Reading an antibody interface on an arsenate reductase, mutation by mutation

The target is arsenate reductase (glutaredoxin type) from Bacteroidota, a member of an enzyme family that converts arsenate to arsenite; the chain shown may be a single domain. The binder is an antibody Fv, a VH paired with a VL, numbered sequentially along each chain. Below, binder residues carry a VH or VL label, and the others belong to the target.

Target sequence: MITIYHNPRCSKSREAIKFLDEKKVPYKIVEYLKQTPDKNALKTLLNKLHCKPIDVVRKNEELFKTHFKNKNFTDEEWIDIIVQHPILLERPIVEKNYKALIARPTEKIVELL

The site joins a strand edge (K28 to E31), the loop after it (L33 to D38), and helical surface around H67, F68, E77, D80, I81 and Q84, with H85 alongside. It therefore offers greasy patches, acids, lysines and exposed backbone.

Starting design: VH: QVQLVQSGAEVKKPGSSVKVSCKASGGNFRKFTISWVRQAPGQGLEWMGWIFPLAGTTNYAQKFQGRVIITADESSNTAYMELNSLKSEDTAVYYCAKISLLNYDSSGSFTTNVLDIWGQGTMVTVSS VL: DIVLTQTPLSLPVSLGDQASISCRSSQSLNDSSGKADLHWYLQKPGQSPKLLIYKASNRASGVPDRFSGSGSGTDFTLKISRVEAEDLGVYFCSQTDYDPRYTFGAGTKLELK

In silico complex, binder last:
Amino acid sequence: MITIYHNPRCSKSREAIKFLDEKKVPYKIVEYLKQTPDKNALKTLLNKLHCKPIDVVRKNEELFKTHFKNKNFTDEEWIDIIVQHPILLERPIVEKNYKALIARPTEKIVELL
Amino acid sequence: QVQLVQSGAEVKKPGSSVKVSCKASGGNFRKFTISWVRQAPGQGLEWMGWIFPLAGTTNYAQKFQGRVIITADESSNTAYMELNSLKSEDTAVYYCAKISLLNYDSSGSFTTNVLDIWGQGTMVTVSS
Amino acid sequence: DIVLTQTPLSLPVSLGDQASISCRSSQSLNDSSGKADLHWYLQKPGQSPKLLIYKASNRASGVPDRFSGSGSGTDFTLKISRVEAEDLGVYFCSQTDYDPRYTFGAGTKLELK
């Protein structure tokens, strides 16, 4: 079962949904802004992504530019920040079993299929 | 066990400002999101805003934008709410509350935000 | 902006009665899993509010099982199977969004006949 961490206002996130639909792949949606992963779930997701927390932070967000640019936080602190401010989480993230990827570009999703 | 203790009651004149303190104990204050909620006499609850000290981030209800300033002092584990240009309509009990992220699913994978731990409240009376 | 409408505003009861309090939202509160960010608080006379129910149906720690929450979408209900004296006070529904921002209903006063 594929899980997509989705923001419906993000074109790339919508593109990933369309990609899965066209491939007739069953999936479930997590709108992570309303259904926020807890701290341990985020750590598990990062392990599947093979990423540090900072690698999944959206640095173009005004919140990031204003409060986090040029600041150093530990990985644990970044996890706390992302959980508190899920708008900072890069999307879409697609997860299947013990693997996950950021679907940028969208065609990366085939790596999970 | 987290506890929140607020400063004492205040009587203010219209046009002045008030700054209410909220001292936290029993946890890691940097990671506490402290929210402010007020309740006019005989009325309901009205959310004002919050601060997350670790990041220094704030969020304000639109009604209070421009009049409220929420700050935190990590050295004293104290959050502050300052409300400017006071009017008689600002007479209320002001509460601080800690936002908690509670798991609600059987797998423990997701959280929701709730106002879990509340201070005792601070009465602010605005009268001429 | 989301408006929460509670009914009734006052609910007179006798001890041992079943009580039911309604909260209606101007917009659906459901997340992608079909669960809603709708919470219930009790404010006893002279006290601060206290969390009772979160995410529509989950009892907070220490809340007796005579309290139950239900509903989804726009319509939510808090039930008390047998009212005790310690249950008297004002009940507020509340919703959170993803920033999080908080909205409260006007309250329902549970009081003795």
């Amino acid at each position: 079962m594929i899980t997509i961490y989705h923001n419906p206002r993000c074109s790339k996130s919508r593109e990933a949904i369309k990609f899965l639909d066209e491939k007739k792949v069953p999936y479930k949606i997590v709108e992570y802004l309303k259904q926020t992963p807890d701290k341990n779930a985020l750590k598990t997701l990062l392990n599947k992504l093979h990423c540090k927390p900072i690698d999944v932070v959206r640095k173009n967000e005004e919140l990031f530019k204003t409060h986090f640019k040029n600041k150093n936080f530990t990985d644990e602190e970044w996890i706390d920040i992302i959980v508190q401010h899920p708008i900072l989480l890069e999307r879409p993230i697609v997860e299947k079993n013990y693997k996950a990827l950021i679907a940028r570009p969208t065609e990366k999703i085939v790596e999970l299929l | 066990q987290v506890q929140l203790v607020q400063s004492g009651a205040e009587v203010k004149k219209p046009g002045s400002s008030v700054k209410v303190s909220c001292k936290a104990s029993g946890g890691n204050f940097r990671k506490f999101t402290i929210s402010w909620v007020r309740q006019a006499p005989g009325q309901g609850l009205e959310w004002m805003g919050w601060i997350f000290p670790l990041a220094g981030t704030t969020n304000y209800a639109q009604k209070f934008q421009g009049r409220v300033i929420i700050t935190a002092d990590e050295s004293s584990n104290t959050a502050y709410m300052e409300l400017n240009s006071l009017k008689s309509e600002d007479t209320a009990v002001y509460y601080c509350a800690k936002i908690s992220l509670l798991n609600y699913d059987s797998s423990g994978s997701f959280t929701t935000n709730v106002l879990d731990i509340w201070g005792q409240g601070t009465m602010v009376t605005v009268s001429s | 902006d989301i408006v929460l409408t509670q009914t009734p505003l006052s609910l007179p009861v006798s001890l041992g009665d079943q009580a039911s309090i309604s909260c209606r939202s101007s917009q659906s509160l459901n997340d992608s899993s079909g669960k809603a960010d709708l919470h219930w608080y009790l404010q006893k006379p002279g006290q601060s509010p206290k969390l009772l129910i979160y995410k529509a149906s989950n009892r907070a720690s220490g809340v007796p099982d005579r309290f139950s929450g239900s509903g989804s979408g726009t319509d939510f209900t808090l039930k008390i199977s047998r009212v005790e004296a310690e249950d008297l006070g004002v009940y507020f529904c509340s919703q959170t969004d993803y920033d999080p921002r908080y909205t409260f209903g006007a309250g329902t006063k549970l009081e003795l006949k």

Nobody has measured binding here: the structures and the outcomes alike are computer predictions. In the starting model, VH R30 and K31 formed salt bridges with E77 and D80, CDR-H2 covered the helices, and CDR-H3 and VL CDR-L1 lined the strand and loop. Each trial below was compared with the baseline, meaning the best design so far.

Trial 1. The mutations were VH F52V, Y104T and T111R, with VL K55R. F52 had rested on I81, Q84 and H85, and T111 had hydrogen-bonded to T36 and touched D38; Y104 and VL K55 only grazed Q35 and K34. The quartet was a much poorer predicted binder, so the baseline stayed. The model gave no trustworthy placement, so there are no new contacts to read. Losing the F52 ring may have hurt, but four changes at once leave the blame unassigned.

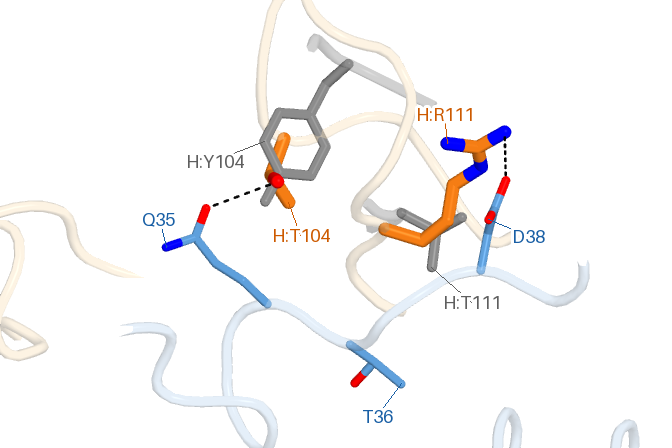
Close-up of VH T111R and Y104T near target Q35, T36 and D38, with the old side chains gray, the new ones orange and the target blue. Throughout, dashed lines are the polar contacts of just the one model drawn; the discussion ignores those that don't recur across predictions.

Trial 2. VH S109T and F110H were tried together. S109 paired with D38 backbone to backbone, while F110 sat against V30, Q35 and P37. The pair was predicted to weaken binding, and the baseline was kept. T109 held the backbone bond and gained A41, but H110 reached only Q35. Histidine is more polar than phenylalanine, which probably suits V30 and P37 less well. VL S32 also lost some of its contacts with I29 and E31.

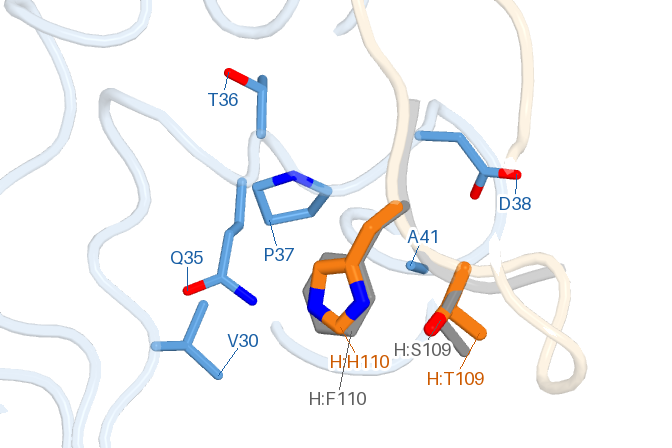
Close-up of VH F110H and S109T with target V30, Q35, T36, P37, D38 and A41.

Trial 3. Here the mutations were VL S32I and S33N, in CDR-L1. S32 had hydrogen-bonded to Q35 and to the backbone of I29 and E31, while S33 just brushed Q35. Predicted binding was essentially unchanged, and the baseline was not replaced. I32 still lay on I29 and E31, and its own backbone bonded to E31; VL N30 added a backbone bond to K34. Greasy contact may have made up for the lost side-chain hydrogen bonds.

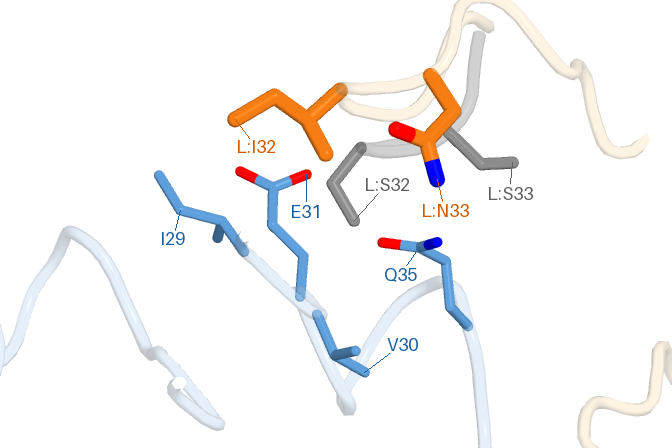
Close-up of VL S32I and S33N with target I29, V30, E31 and Q35.

Trial 4. Four VH mutations came together: T33N, A55Q, T57Y and F110Q. T33 hydrogen-bonded to Q84, A55 touched F68, T57 sat among H67, F68 and H85 with a bond to H85, and F110 covered V30, Q35 and P37. This was a far poorer predicted binder, and the baseline stood. No reliable pose emerged, so the new contacts are unknown. Larger side chains at 55 and 57 may have crowded the helix, though no single mutation can be singled out.

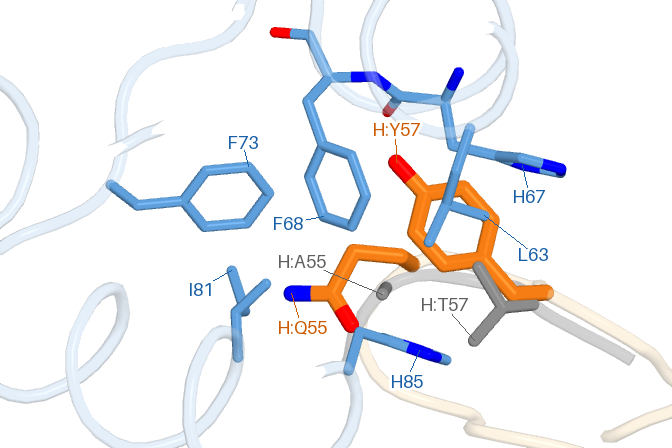
Close-up of VH T57Y and A55Q, laid onto the earlier design's pose, with target L63, H67, F68, F73, I81 and H85.

Trial 5. VH S109R was tested alone, at the CDR-H3 position whose backbone pairs with D38. It was predicted to bind about as well as the baseline, which was retained. R109 kept the backbone bond and gained contact with A41, but its positive charge came near K28. The added contact and the like-charge repulsion may roughly have cancelled.

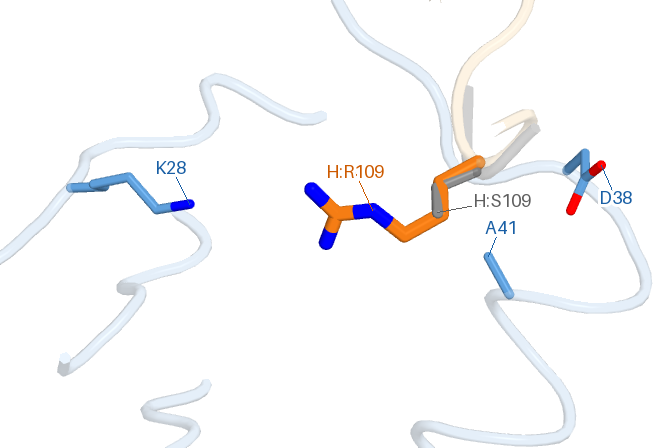
Close-up of VH S109R with target K28, D38 and A41.

Trial 6. VH L54G was also a single mutation. L54, in CDR-H2, had nestled against F73, E77 and I81. Removing its side chain was predicted to weaken binding severely, and the baseline remained. The model could not place this variant reliably. Glycine has no side chain to fill the greasy spot by F73 and I81, a likely reason for the drop.

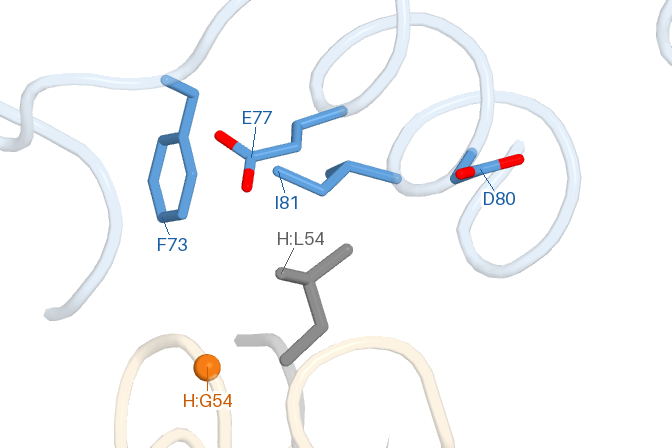
Close-up of VH L54G with target F73, E77, D80 and I81.

Trial 7. VH F52L and T57K changed CDR-H2 at two points. F52 covered I81, Q84 and H85; T57 touched H67, F68 and H85 and hydrogen-bonded to H85. Together they made a poorer predicted binder, leaving the baseline as it was. L52 only skimmed its old partners, and K57 moved to L63 and H67, giving up the H85 bond. Leucine is smaller than phenylalanine and lacks its ring, so weaker coverage is a plausible cause, shared with T57K.

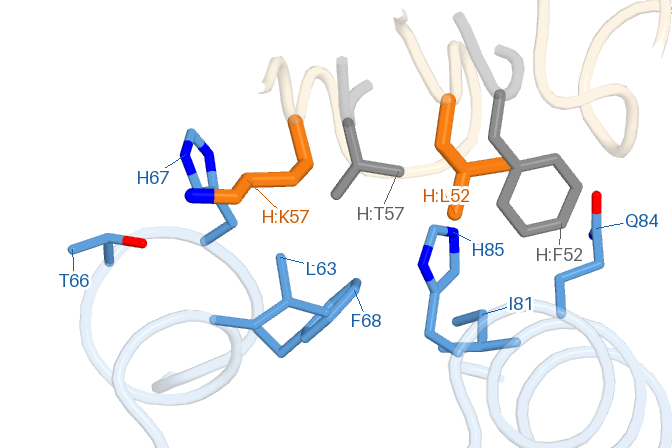
Close-up of VH T57K and F52L with target L63, T66, H67, F68, I81, Q84 and H85.

Trial 8. The mutations were VH W50L and T111I. W50 had lain against H85, while T111 bonded to T36 through both backbone and side chain and touched D38. The double mutant was a better predicted binder and became the new baseline, carrying L50 and I111. L50 had no steady target contact, whereas I111 kept the backbone bond and rested on T36 and D38. Isoleucine's extra greasy surface may have helped, but the two effects were not separated.

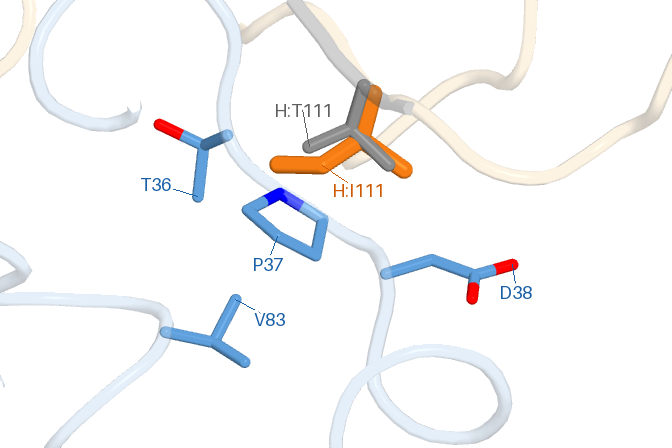
Close-up of VH T111I with target T36, P37, D38 and V83.

Trial 9. Four VH mutations followed: L54I, G56S, F110W and I111T, the last restoring the original threonine. L54 touched F73, E77 and I81; G56 grazed H67; F110 covered V30, Q35 and P37; I111 lay on T36 and D38. The set was predicted to weaken binding greatly, so L50 and I111 stayed in the baseline. I54 kept its contacts and W110 even added T36, but T111 no longer rested on T36, and VH T57 lost its bond to H85. These small losses do not explain so large a drop.

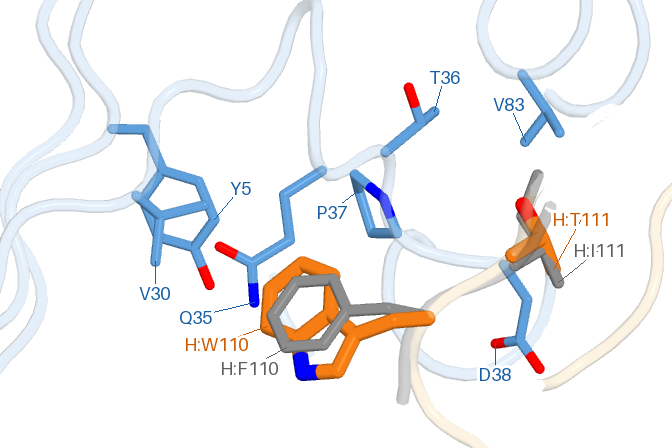
Close-up of VH F110W and I111T with target Y5, V30, Q35, T36, P37, D38 and V83.

Trial 10. VH L101K was a lone mutation in CDR-H3, where L101 had only skimmed V83. It was predicted to strengthen binding, and K101 joined the baseline. The lysine lay along V83 and hydrogen-bonded to Q84, while VL Y98 picked up P86. A long chain with a polar tip likely suits a spot where a greasy residue sits beside a polar one.

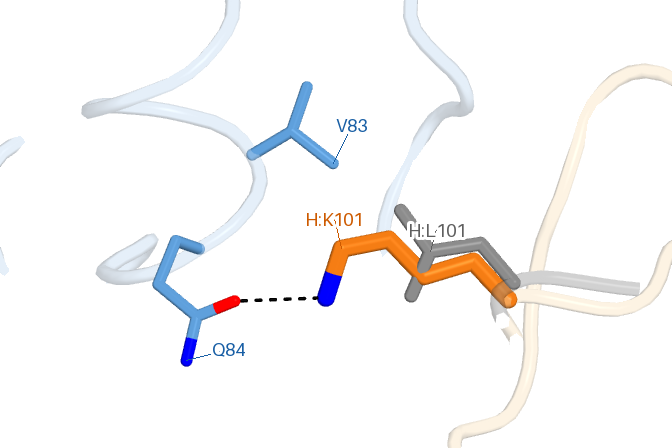
Close-up of VH L101K with target V83 and Q84.

Trial 11. VH T33K was made alone; T33 hydrogen-bonded to Q84 and rested on it. The result was a far poorer predicted binder, and the baseline kept T33. Yet K33 still bonded to Q84, through its side chain and to its backbone, and VH F52 and L54 gained contacts with H85 and I81. VH K101 lost its bond to Q84, perhaps because the two lysines competed for it, but the contacts alone do not account for the size of the fall.

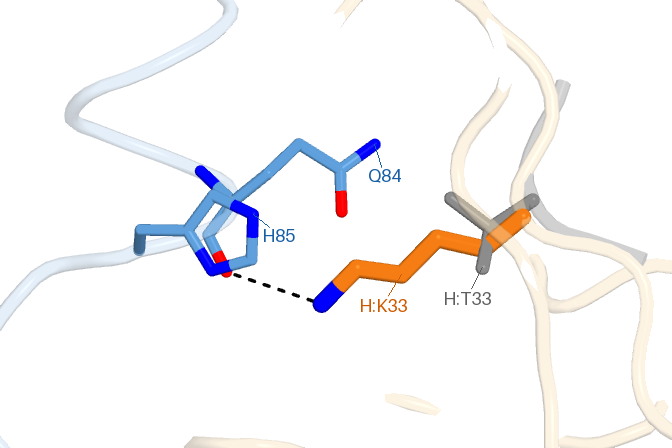
Close-up of VH T33K with target Q84 and H85.

Trial 12. VH G108I and I111S were paired. G108 just brushed D38; I111 held T36 by a backbone bond and lay on T36 and D38. Predicted binding was weaker, and the baseline did not move. I108 found no steady partner, and S111 only grazed T36 and D38, without the backbone bond. VH K101 also lost its bond to Q84. The small, polar serine probably offered too little surface, though G108I may have contributed.

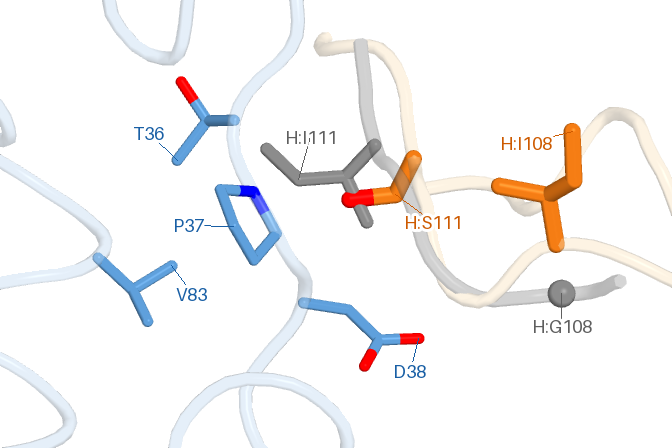
Close-up of VH I111S and G108I with target T36, P37, D38 and V83.

Trial 13. The mutations were VH L50W, S109R and N113R, with VL T96D. L50, N113 and VL T96 had no steady target contact, and S109 held D38 through its backbone. The combination was a better predicted binder, and all four entered the baseline. W50 returned to H85, R113 hydrogen-bonded to T36, and R109 touched A41 while sitting near K28; VL D96 only neared K34. New polar and aromatic contacts may explain the gain, but it cannot be assigned to one mutation.

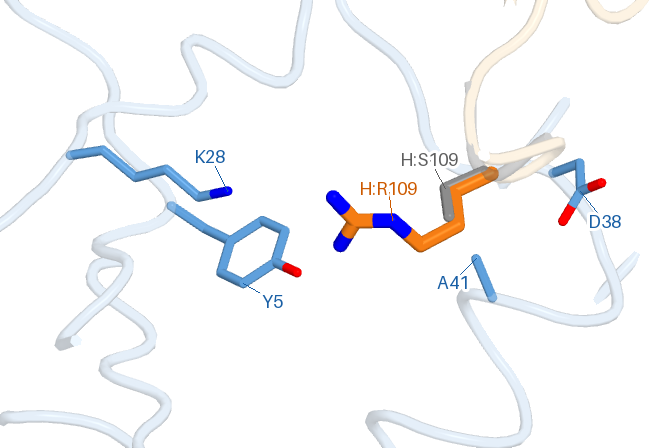
Close-up of VH S109R with target Y5, K28, D38 and A41.

Trial 14. VH Y104V and R109P were combined with VL S32T and D97F. Y104 grazed Q35, R109 touched A41 and bonded to D38 by its backbone, VL S32 hydrogen-bonded to Q35 and the backbone of E31, and VL D97 skimmed K34. This was a much poorer predicted binder, so the baseline held. P109 kept the backbone bond but lost A41, T32 only brushed the strand, and F97 reached Q35. Lost hydrogen bonds at VL 32 are one likely factor among four mutations.

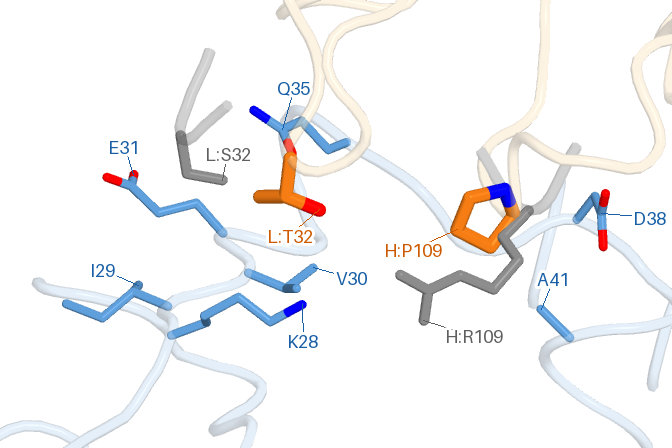
Close-up of VH R109P and VL S32T with target K28, I29, V30, E31, Q35, D38 and A41.

Trial 15. VL D97Q and D99L altered CDR-L3. D97 passed near K34, and D99 hydrogen-bonded to H85. Predicted binding came out level with the baseline, which was left alone. Q97 made no steady contact and L99 only grazed Q84, while VL Y98 gained K34. That new contact may have offset the lost H85 bond.

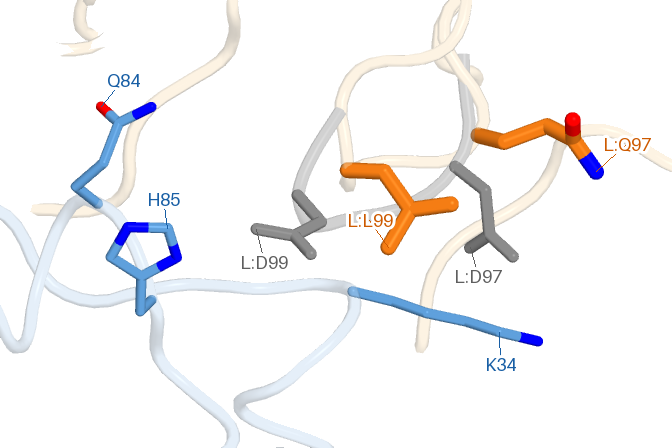
Close-up of VL D99L and D97Q with target K34, Q84 and H85.

The best design overall was therefore the one from trial 13. It differs from the start by VH L101K, S109R, T111I and N113R and VL T96D, and is predicted to bind far better than the start.

Final design: VH: QVQLVQSGAEVKKPGSSVKVSCKASGGNFRKFTISWVRQAPGQGLEWMGWIFPLAGTTNYAQKFQGRVIITADESSNTAYMELNSLKSEDTAVYYCAKISKLNYDSSGRFITRVLDIWGQGTMVTVSS VL: DIVLTQTPLSLPVSLGDQASISCRSSQSLNDSSGKADLHWYLQKPGQSPKLLIYKASNRASGVPDRFSGSGSGTDFTLKISRVEAEDLGVYFCSQDDYDPRYTFGAGTKLELK

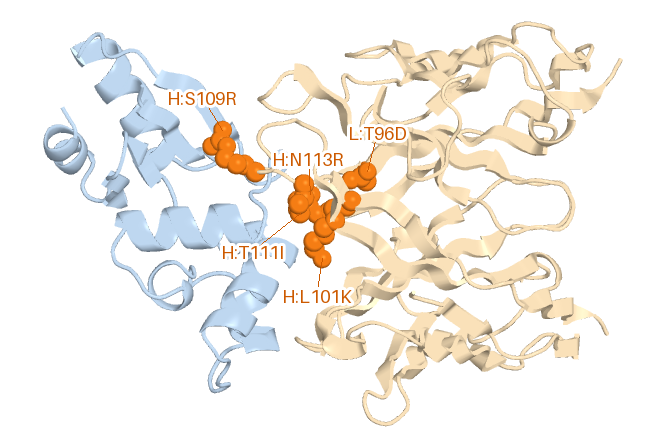
The whole final complex, with the target pale blue, the binder pale orange and the side chains that differ from the start as orange spheres.

What does this target want from a binder? On the helices, the predictions favor a greasy side chain at VH 54, where glycine alone was very costly, and phenylalanine at VH 52, where smaller residues appeared only in weaker combinations. They favor threonine at VH 33, since lysine alone did badly there, and VH 57 fared poorly as tyrosine or lysine, though always alongside other mutations. VH R30 and K31 face the acids E77 and D80 and were never varied, so keeping them is the cautious choice.

Lysine at VH 101, reaching V83 and Q84, is the clearest single gain. Along the loop, the predictions favor phenylalanine at VH 110 and isoleucine at VH 111, although neither was tested alone. VH 109 tolerated arginine, while proline appeared only in a much weaker set. VH 50 remains unsettled: leucine and tryptophan each arrived in an improved combination. In VL, position 32 seems to need contact with the strand, whether polar or greasy, and D99 looks replaceable. What to avoid, on these predictions, is emptying the greasy contacts of CDR-H2, putting polar residues at VH 110, and adding a lysine at VH 33 beside Q84.